# A Nanobody Against an ESX-1 Secretion-Associated Protein: Edits at the Interface

## The starting design and how it sat

The starting design was a nanobody of 112 residues, posed against an ESX-1 secretion-associated protein from *Segniliparus*. Residues are numbered sequentially along each chain, not by an antibody scheme.

Target sequence: MQPAEVRRIGSELQGDGNQVGRIETDVITAGNLLVSALSGTPAASSAQGFATGTAQLGESMNKYHDYLVAFGQSLISAAASYEKIDEHHGRAFASVENKIDQADAPFRGFQG

Starting binder sequence: EVQLVESGGGLVQAGGSLRLSCVASGITISGRILAWYRQPPGNERDWVATIGFHATAYADSVKGRFTVSRDNAKNTLYLQMNSLEPEDTATYYCWDQYDDIWGQGTLVTVSS

The modelled site lay mostly on target helices, with a short loop at S39 and G40. Three binder regions covered it. From the framework, Y37 hydrogen-bonded to the target's N32, W47 packed on T29, N32 and L33, and E44 and R45 met the loop. From CDR1, I33 packed on I28 and A55. In CDR2, T50 hydrogen-bonded to N32, F53 packed on E24, E59 and N62, H54 reached G21, N62 and H65, and A55 touched T25. In CDR3, W95 packed on V35, Q48 and A51, Q97 bonded around N32 and A51, and Y98 covered A55, Q56 and E59.

Structures and outcomes alike were computed, not measured: each effect came from comparing a model's interface scores for the edited design and the incumbent, the best design so far.

## 1. A55->F

What was modelled in this step was A55->F, in CDR2, and it appeared to impair binding to the target severely. The incumbent stayed. The original alanine made a small contact with the target's T25. The phenylalanine variant settled into no reliable pose, so its contacts cannot explain the result; the added bulk may not have been accommodated in this setting.

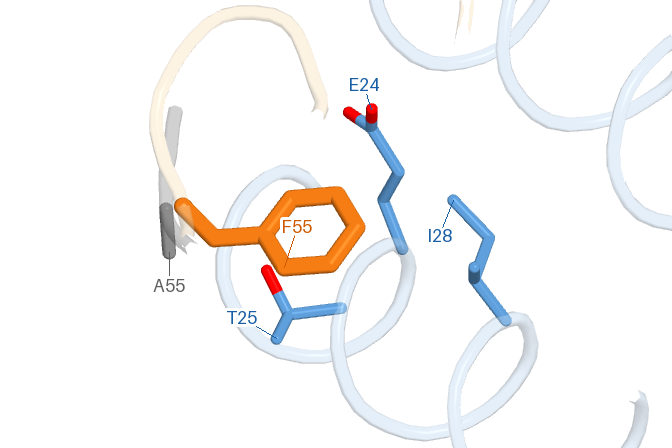
Close-up of A55->F laid onto the earlier design's pose, with the old side chain gray, the new one orange, and target residues E24, T25 and I28 blue. Dashes in these pictures mark polar contacts in a single prediction; only those that persist from model to model count as bonds in the text.

## 2. F53->W, A55->T, D100->N

As for the variant with F53->W and A55->T in CDR2 and D100->N in CDR3, it was predicted to bind about the same, and the incumbent stayed. W53 kept the target's E59 and N62 but lost E24. T55 added a hydrogen bond to T25, while position 100 still only grazed Q48 and T52. The binder's W102 gained contact with Q48. These small gains and losses may have offset one another.

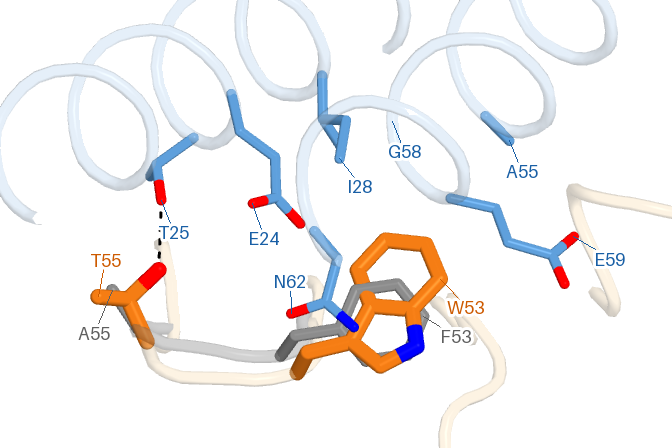
Close-up of F53->W and A55->T, with target residues E24, T25, I28, A55, G58, E59 and N62.

## 3. T50->N, F53->R, W95->H

With T50->N, F53->R and W95->H introduced, the computed verdict for binding was impairment, and the incumbent stayed. N50 exchanged a hydrogen bond to the target's N32 for one to T29. R53 formed a salt bridge with D66 but gave up E24 and E59. In CDR3, H95 kept only a slight contact with Q48, losing V35 and A51. The smaller, more polar histidine probably covered that patch less well than tryptophan, though the three edits cannot be separated.

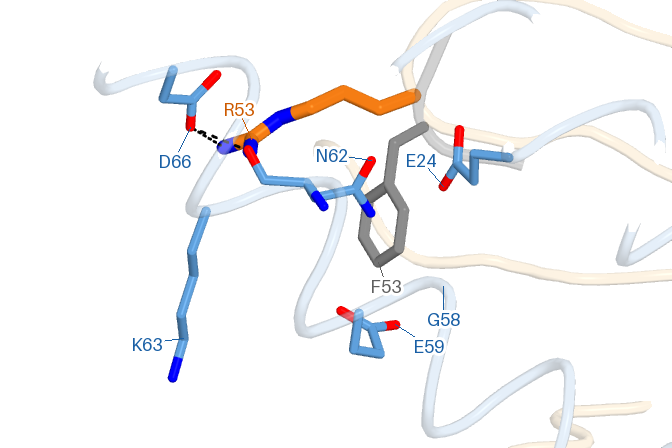
Close-up of F53->R, with target residues E24, G58, E59, N62, K63 and D66.

## 4. Y98->L

What was modelled here was Y98->L, in CDR3, and it appeared to enhance binding to the target. The edit was carried forward in a new incumbent. Y98 had packed on the target's A55, Q56 and E59 and hydrogen-bonded to the latter two; L98 kept only the packing on A55 and Q56. The contact list alone would not foretell a gain. One inference is that a greasy side chain suits A55 without a hydroxyl to satisfy.

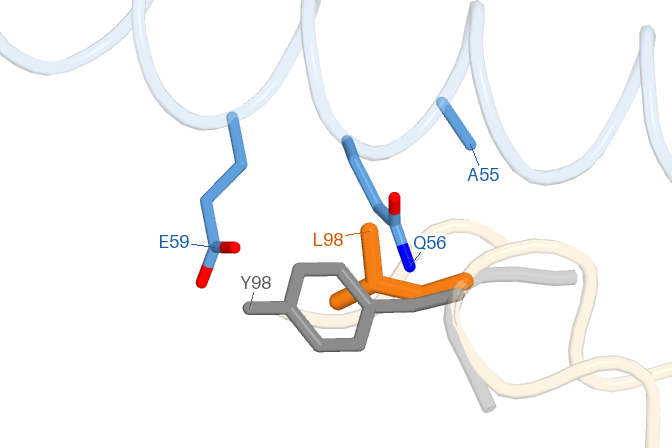
Close-up of Y98->L, with target residues A55, Q56 and E59.

## 5. F53->P

As for the F53->P variant, it was predicted to bind worse, and the incumbent stayed. In the incumbent, F53 packed on the target's E59 and N62; P53 kept only N62. Elsewhere, L98 lost its packing on A55 and W102 its hydrogen bond to Q48. Proline is smaller and has no aromatic ring, which probably left this part of the helix less covered.

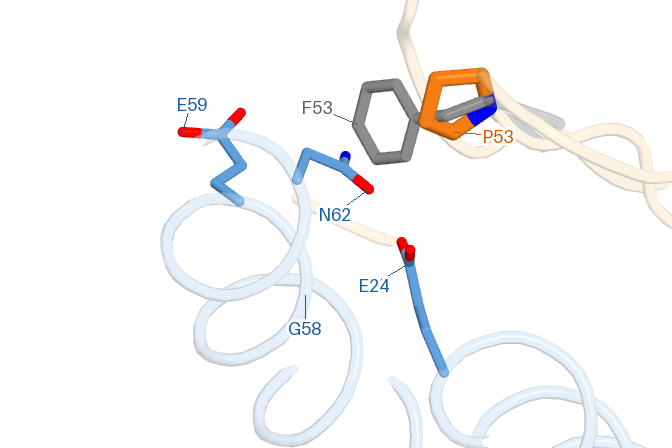
Close-up of F53->P, with target residues E24, G58, E59 and N62.

## 6. I33->Y, L98->Y, D100->N

With I33->Y, L98->Y and D100->N introduced, the computed verdict was impairment, and the incumbent stayed. Y33 gained a hydrogen bond to the target's E24 and packing on E24 and G58, while keeping I28 and A55. Y98 regained E59 and a backbone hydrogen bond to Q56 but no longer packed on A55. Position 100 hardly changed. Restoring the tyrosine at 98 may have cost more than Y33 gained, but the combination leaves this unproven.

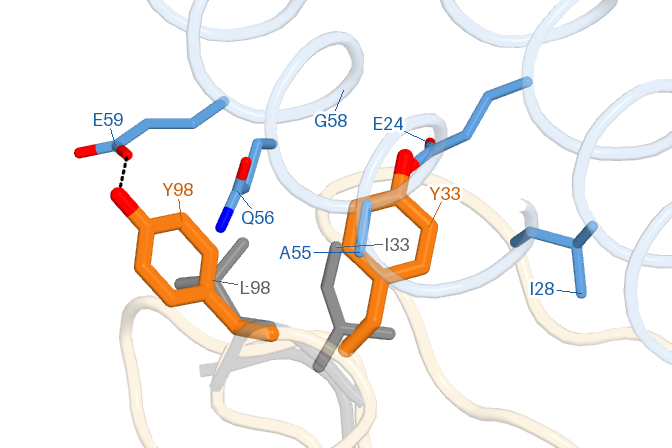
Close-up of L98->Y and I33->Y, with target residues E24, I28, A55, Q56, G58 and E59.

## 7. I33->L, A55->D, L98->G

What was modelled in this step was I33->L, A55->D and L98->G together, and they appeared to impair binding to the target. The incumbent stayed. L33 kept the isoleucine's packing on the target's I28 and A55, and D55 still only grazed T25. G98 lost all packing on A55 and Q56, keeping a backbone hydrogen bond to Q56. Glycine has no side chain to cover that surface, a likely contributor to the loss.

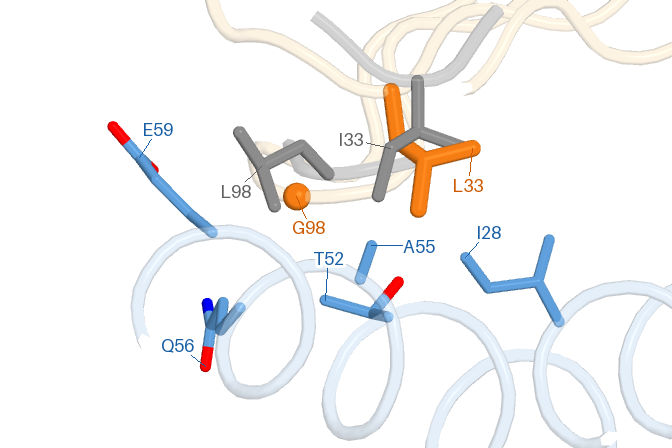
Close-up of L98->G and I33->L, with target residues I28, T52, A55, Q56 and E59.

## 8. F53->Y, H54->K, L98->A

As for the variant with F53->Y, H54->K and L98->A, it was predicted to bind worse, and the incumbent stayed. Y53 packed on the target's N62, H65 and D66 and hydrogen-bonded to D66, but left E59. K54 lost G21 and the hydrogen bond to N62. A98 still packed on A55 and Q56, and added E59. Lysine's failure to replace histidine's contacts may have contributed; the edits were not isolated.

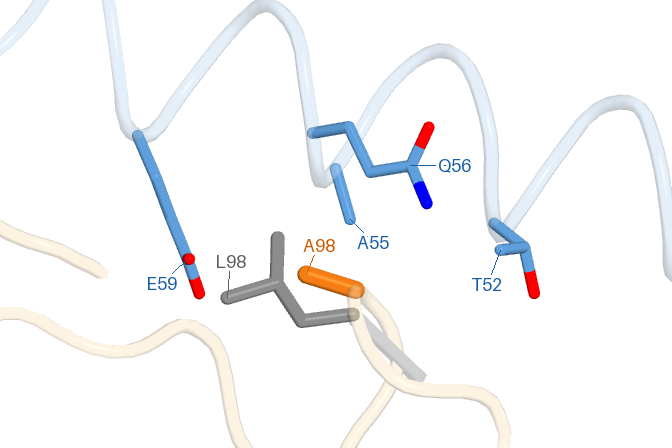
Close-up of L98->A, with target residues T52, A55, Q56 and E59.

## 9. I33->T, D99->E, D100->G

With I33->T, D99->E and D100->G introduced, the computed verdict was impairment, and the incumbent stayed. T33 kept the target's A55 but lost I28. At the CDR3 tip, E99 lost a faint contact with T52, and G100 lost one with Q48. Threonine is more polar than isoleucine and probably suited the greasy I28 less well, though the CDR3 edits may also have counted.

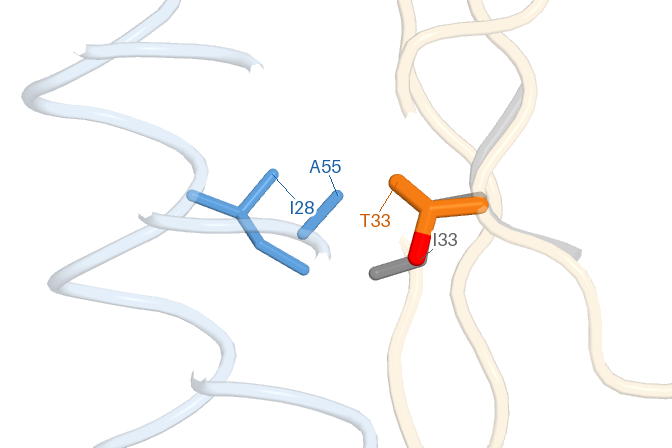
Close-up of I33->T, with target residues I28 and A55.

## 10. I33->Y, A35->T, H54->S

What was modelled here was I33->Y, A35->T and H54->S, and they appeared to impair binding to the target severely. The incumbent stayed. Y33 again reached the target's E24 and G58, and position 35 still only brushed N32. S54 hydrogen-bonded to E24 but lost G21, N62 and H65. Serine may simply be too small to cover what histidine had covered, though the grouped edits prevent a firm assignment.

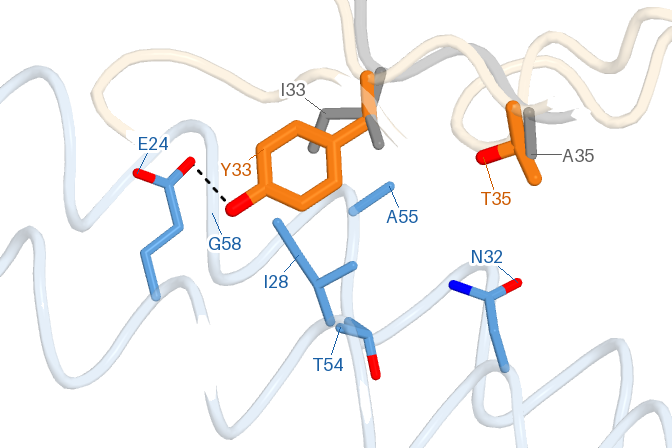
Close-up of I33->Y and A35->T, with target residues E24, I28, N32, T54, A55 and G58.

## 11. F53->T

As for the F53->T variant, it was predicted to bind far worse, and the incumbent stayed. T53 kept its packing on the target's N62 and added a hydrogen bond there, but lost E59. H54 switched its hydrogen bond from N62 to D66, and Q97 no longer packed on A55. The new hydrogen bond evidently did not make up, in the model, for losing a large aromatic side chain.

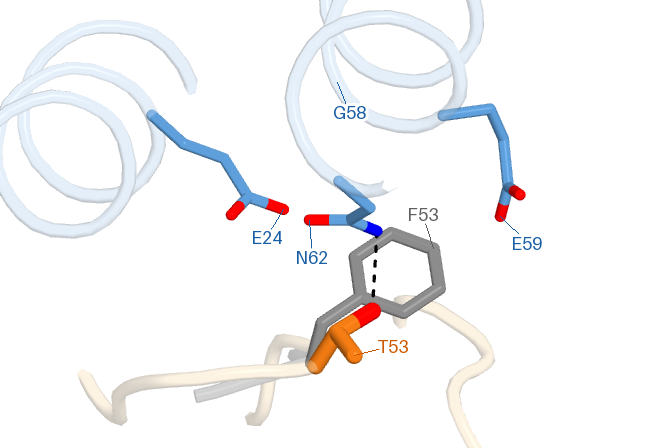
Close-up of F53->T, with target residues E24, G58, E59 and N62.

## 12. G31->S, F53->R, L98->Y

With G31->S, F53->R and L98->Y introduced, the computed verdict was impairment, and the incumbent stayed. S31, in CDR1, just grazed the target's E59. R53 kept N62 but lost E59, this time without a salt bridge. Y98 exchanged packing on A55 for packing on E59 and a backbone hydrogen bond to Q56. Losing the ring at 53 and the leucine at 98 may both have hurt.

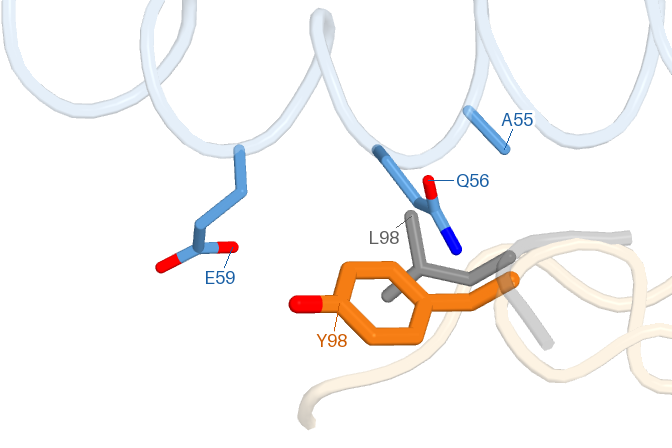
Close-up of L98->Y, with target residues A55, Q56 and E59.

## 13. F53->W

What was modelled in this step was F53->W alone, and it appeared to leave binding to the target essentially unaffected. The incumbent stayed. W53 held the target's E59 and N62 and added I28 and G58, while the binder's I33 lost its packing on A55. Both side chains are large and aromatic, which probably explains why one could stand in for the other.

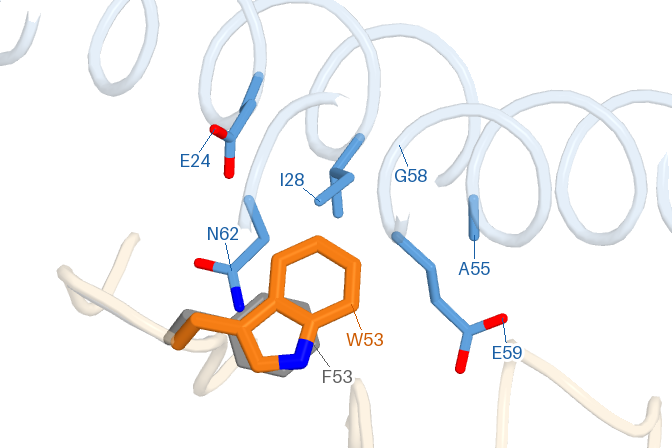
Close-up of F53->W, with target residues E24, I28, A55, G58, E59 and N62.

## 14. I33->Y, T50->L, A57->E

As for the variant with I33->Y, T50->L and A57->E, it was predicted to bind better. All three edits were carried forward in a new incumbent. Y33 packed on the target's I28, A55 and G58 and hydrogen-bonded to E24 and the backbone of G58. L50 exchanged its hydrogen bond to N32 for packing on I28 and T29, and E57 packed on T25. Tyrosine's mix of ring and hydroxyl suits so varied a surface, but the credit remains shared.

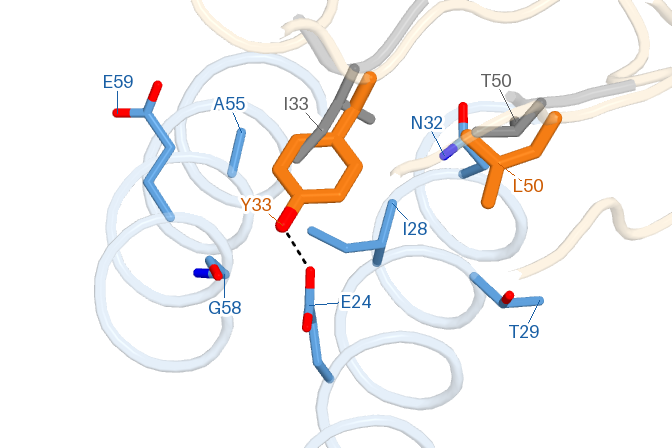
Close-up of I33->Y and T50->L, with target residues E24, I28, T29, N32, A55, G58 and E59.

## 15. Y33->I, F53->E, W95->F

With Y33->I, F53->E and W95->F introduced, the computed verdict was severe impairment, and the incumbent stayed. Y33 had contacted the target's E24, I28, A55 and G58, F53 had packed on N62, and W95 on V35 and A51. No dependable pose emerged for the variant, so contacts cannot explain the result. A negative charge at 53, in a region containing the target's E24 and E59, is one plausible problem.

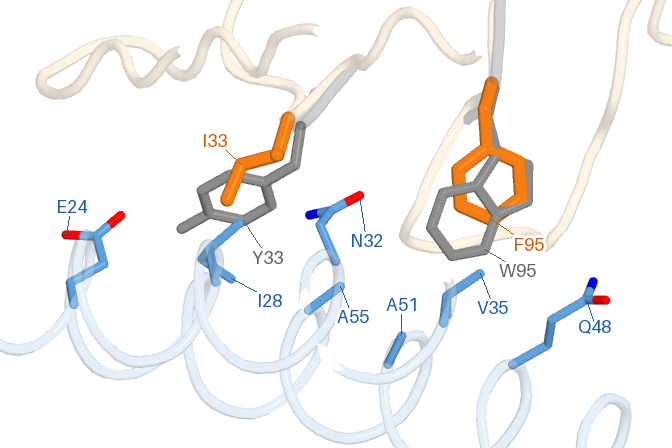
Close-up of Y33->I and W95->F laid onto the earlier design's pose, with target residues E24, I28, N32, V35, Q48, A51 and A55.

## 16. L50->D, L98->G, D100->F

What was modelled here was L50->D, L98->G and D100->F, and they appeared to impair binding to the target severely. The incumbent stayed. L50 had packed on the target's I28 and T29, L98 on A55, Q56 and E59, and D100 had hydrogen-bonded to Q48. Again the pose was unreliable, leaving the cause open. Replacing greasy L50 with a charged residue beside I28 was probably unfavorable.

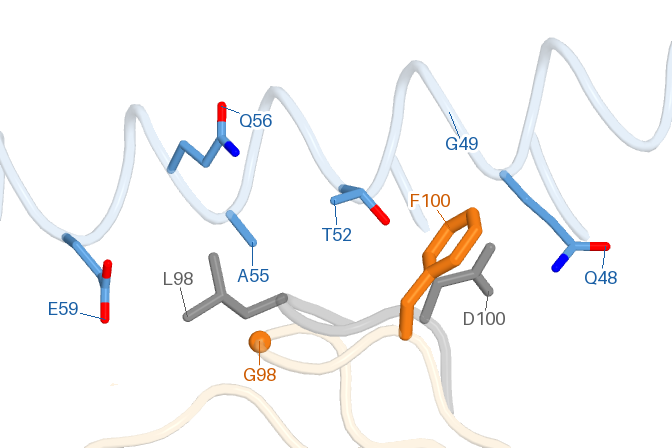
Close-up of D100->F and L98->G laid onto the earlier design's pose, with target residues Q48, G49, T52, A55, Q56 and E59.

## 17. F53->I, H54->F, A55->K

As for the variant with F53->I, H54->F and A55->K, it was predicted to bind far worse, and the incumbent stayed. I53 still packed on the target's N62. F54 packed on G21, E24 and H65 but lost hydrogen bonds to E24 and N62. K55 formed a salt bridge with D26, yet Y33 lost its contacts with A55 and G58. The new charge pairing apparently did not repay those losses.

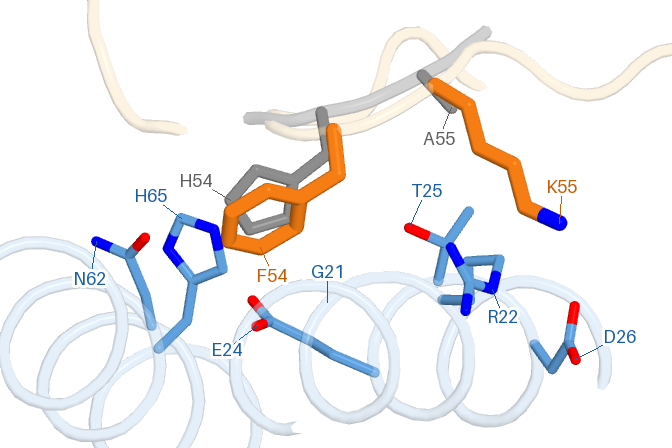
Close-up of H54->F and A55->K, with target residues G21, R22, E24, T25, D26, N62 and H65.

## 18. A55->F, E57->R, D100->N

With A55->F, E57->R and D100->N introduced, the computed verdict was improvement, and all three edits were carried forward in a new incumbent. F55 packed on the target's T25 and I28, and R57 kept E57's packing on T25. N100 lost the hydrogen bond to Q48, but W102 gained one there. Arginine also removed a negative charge from near the target's D26, which may have helped. F55 had fared badly alone in the starting design, so its value may depend on its surroundings.

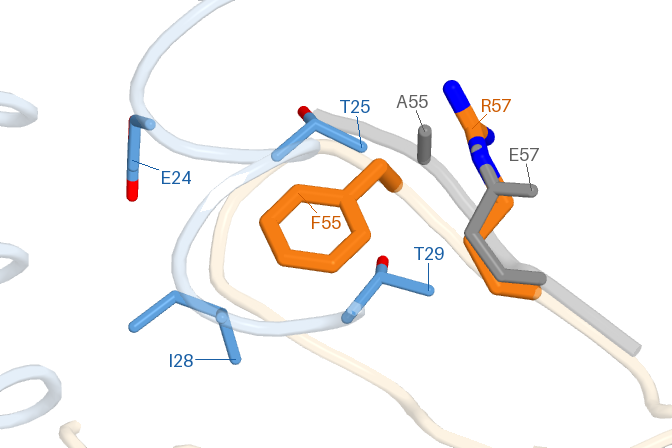
Close-up of A55->F and E57->R, with target residues E24, T25, I28 and T29.

## 19. L50->K, H54->Y, F55->Y

What was modelled in this step was L50->K, H54->Y and F55->Y, and they appeared to impair binding to the target severely. The incumbent stayed. K50 formed a salt bridge with the target's E24 and a hydrogen bond to N62. Y54 moved to D66, V69 and A70, and Y55 to H65 and D66. The binder had adopted a different pose, so losing the greasy contacts of L50 and F55 is only a possible cause.

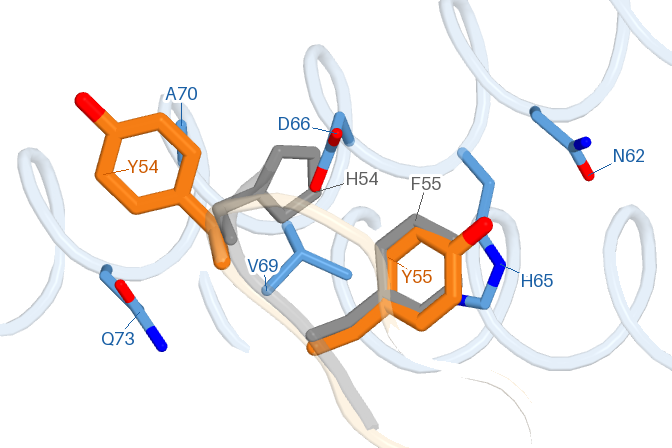
Close-up of H54->Y and F55->Y, with the old binder laid onto the new pose and target residues N62, H65, D66, V69, A70 and Q73.

## The final design

The best design overall was the incumbent from step 18, predicted to bind far better than the starting design. It carried I33->Y, T50->L, A55->F, A57->R, Y98->L and D100->N.

Final binder sequence: EVQLVESGGGLVQAGGSLRLSCVASGITISGRYLAWYRQPPGNERDWVALIGFHFTRYADSVKGRFTVSRDNAKNTLYLQMNSLEPEDTATYYCWDQLDNIWGQGTLVTVSS

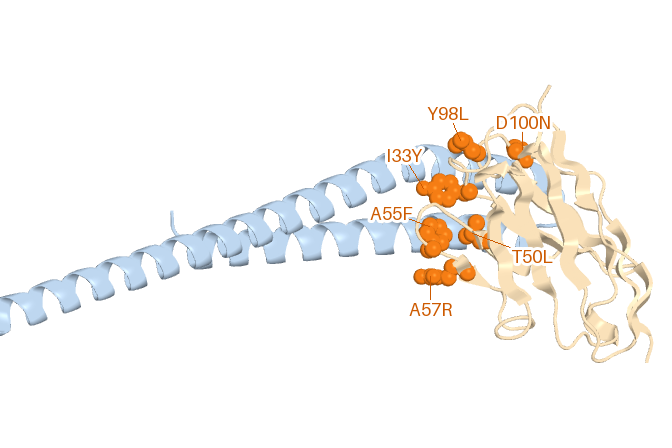
The whole final complex, with the target pale blue, the binder pale orange, and the side chains that differ from the start shown as orange spheres.

## What this target wants from a binder

The predictions favor a binder that lays greasy and aromatic side chains along the target's helices, with hydrogen bonds at selected points. Position 53 gives the clearest lesson: it favors a large aromatic ring. Tryptophan matched phenylalanine, while proline and threonine, each tested alone, did worse. Tyrosine, arginine, glutamate and isoleucine appeared only in losing groups.

At 98, leucine beat tyrosine in a direct comparison; glycine and alanine fared poorly only in company. At 33, tyrosine offers packing on I28, A55 and G58 plus hydrogen bonding to E24, but it appeared in losing groups as well as a winning one. At 50, leucine against I28 and T29 belongs to the best design, whereas asparagine, aspartate and lysine all came in losing groups.

W95 and H54 are best kept: every group replacing either was predicted to be worse, though neither was tested alone. Position 55 depends on context, since phenylalanine failed alone at the start yet featured in a later gain. Position 57 accepted glutamate and then arginine within improving groups, so its own preference is unsettled, as is that of position 100. Y37, W47 and Q97 kept key contacts in the final model but were never varied.

The main things to avoid are small or charged side chains at 53 and polar or charged replacements for leucine at 50. A new salt bridge or hydrogen bond is not enough by itself: several losing variants gained one while giving up broader packing.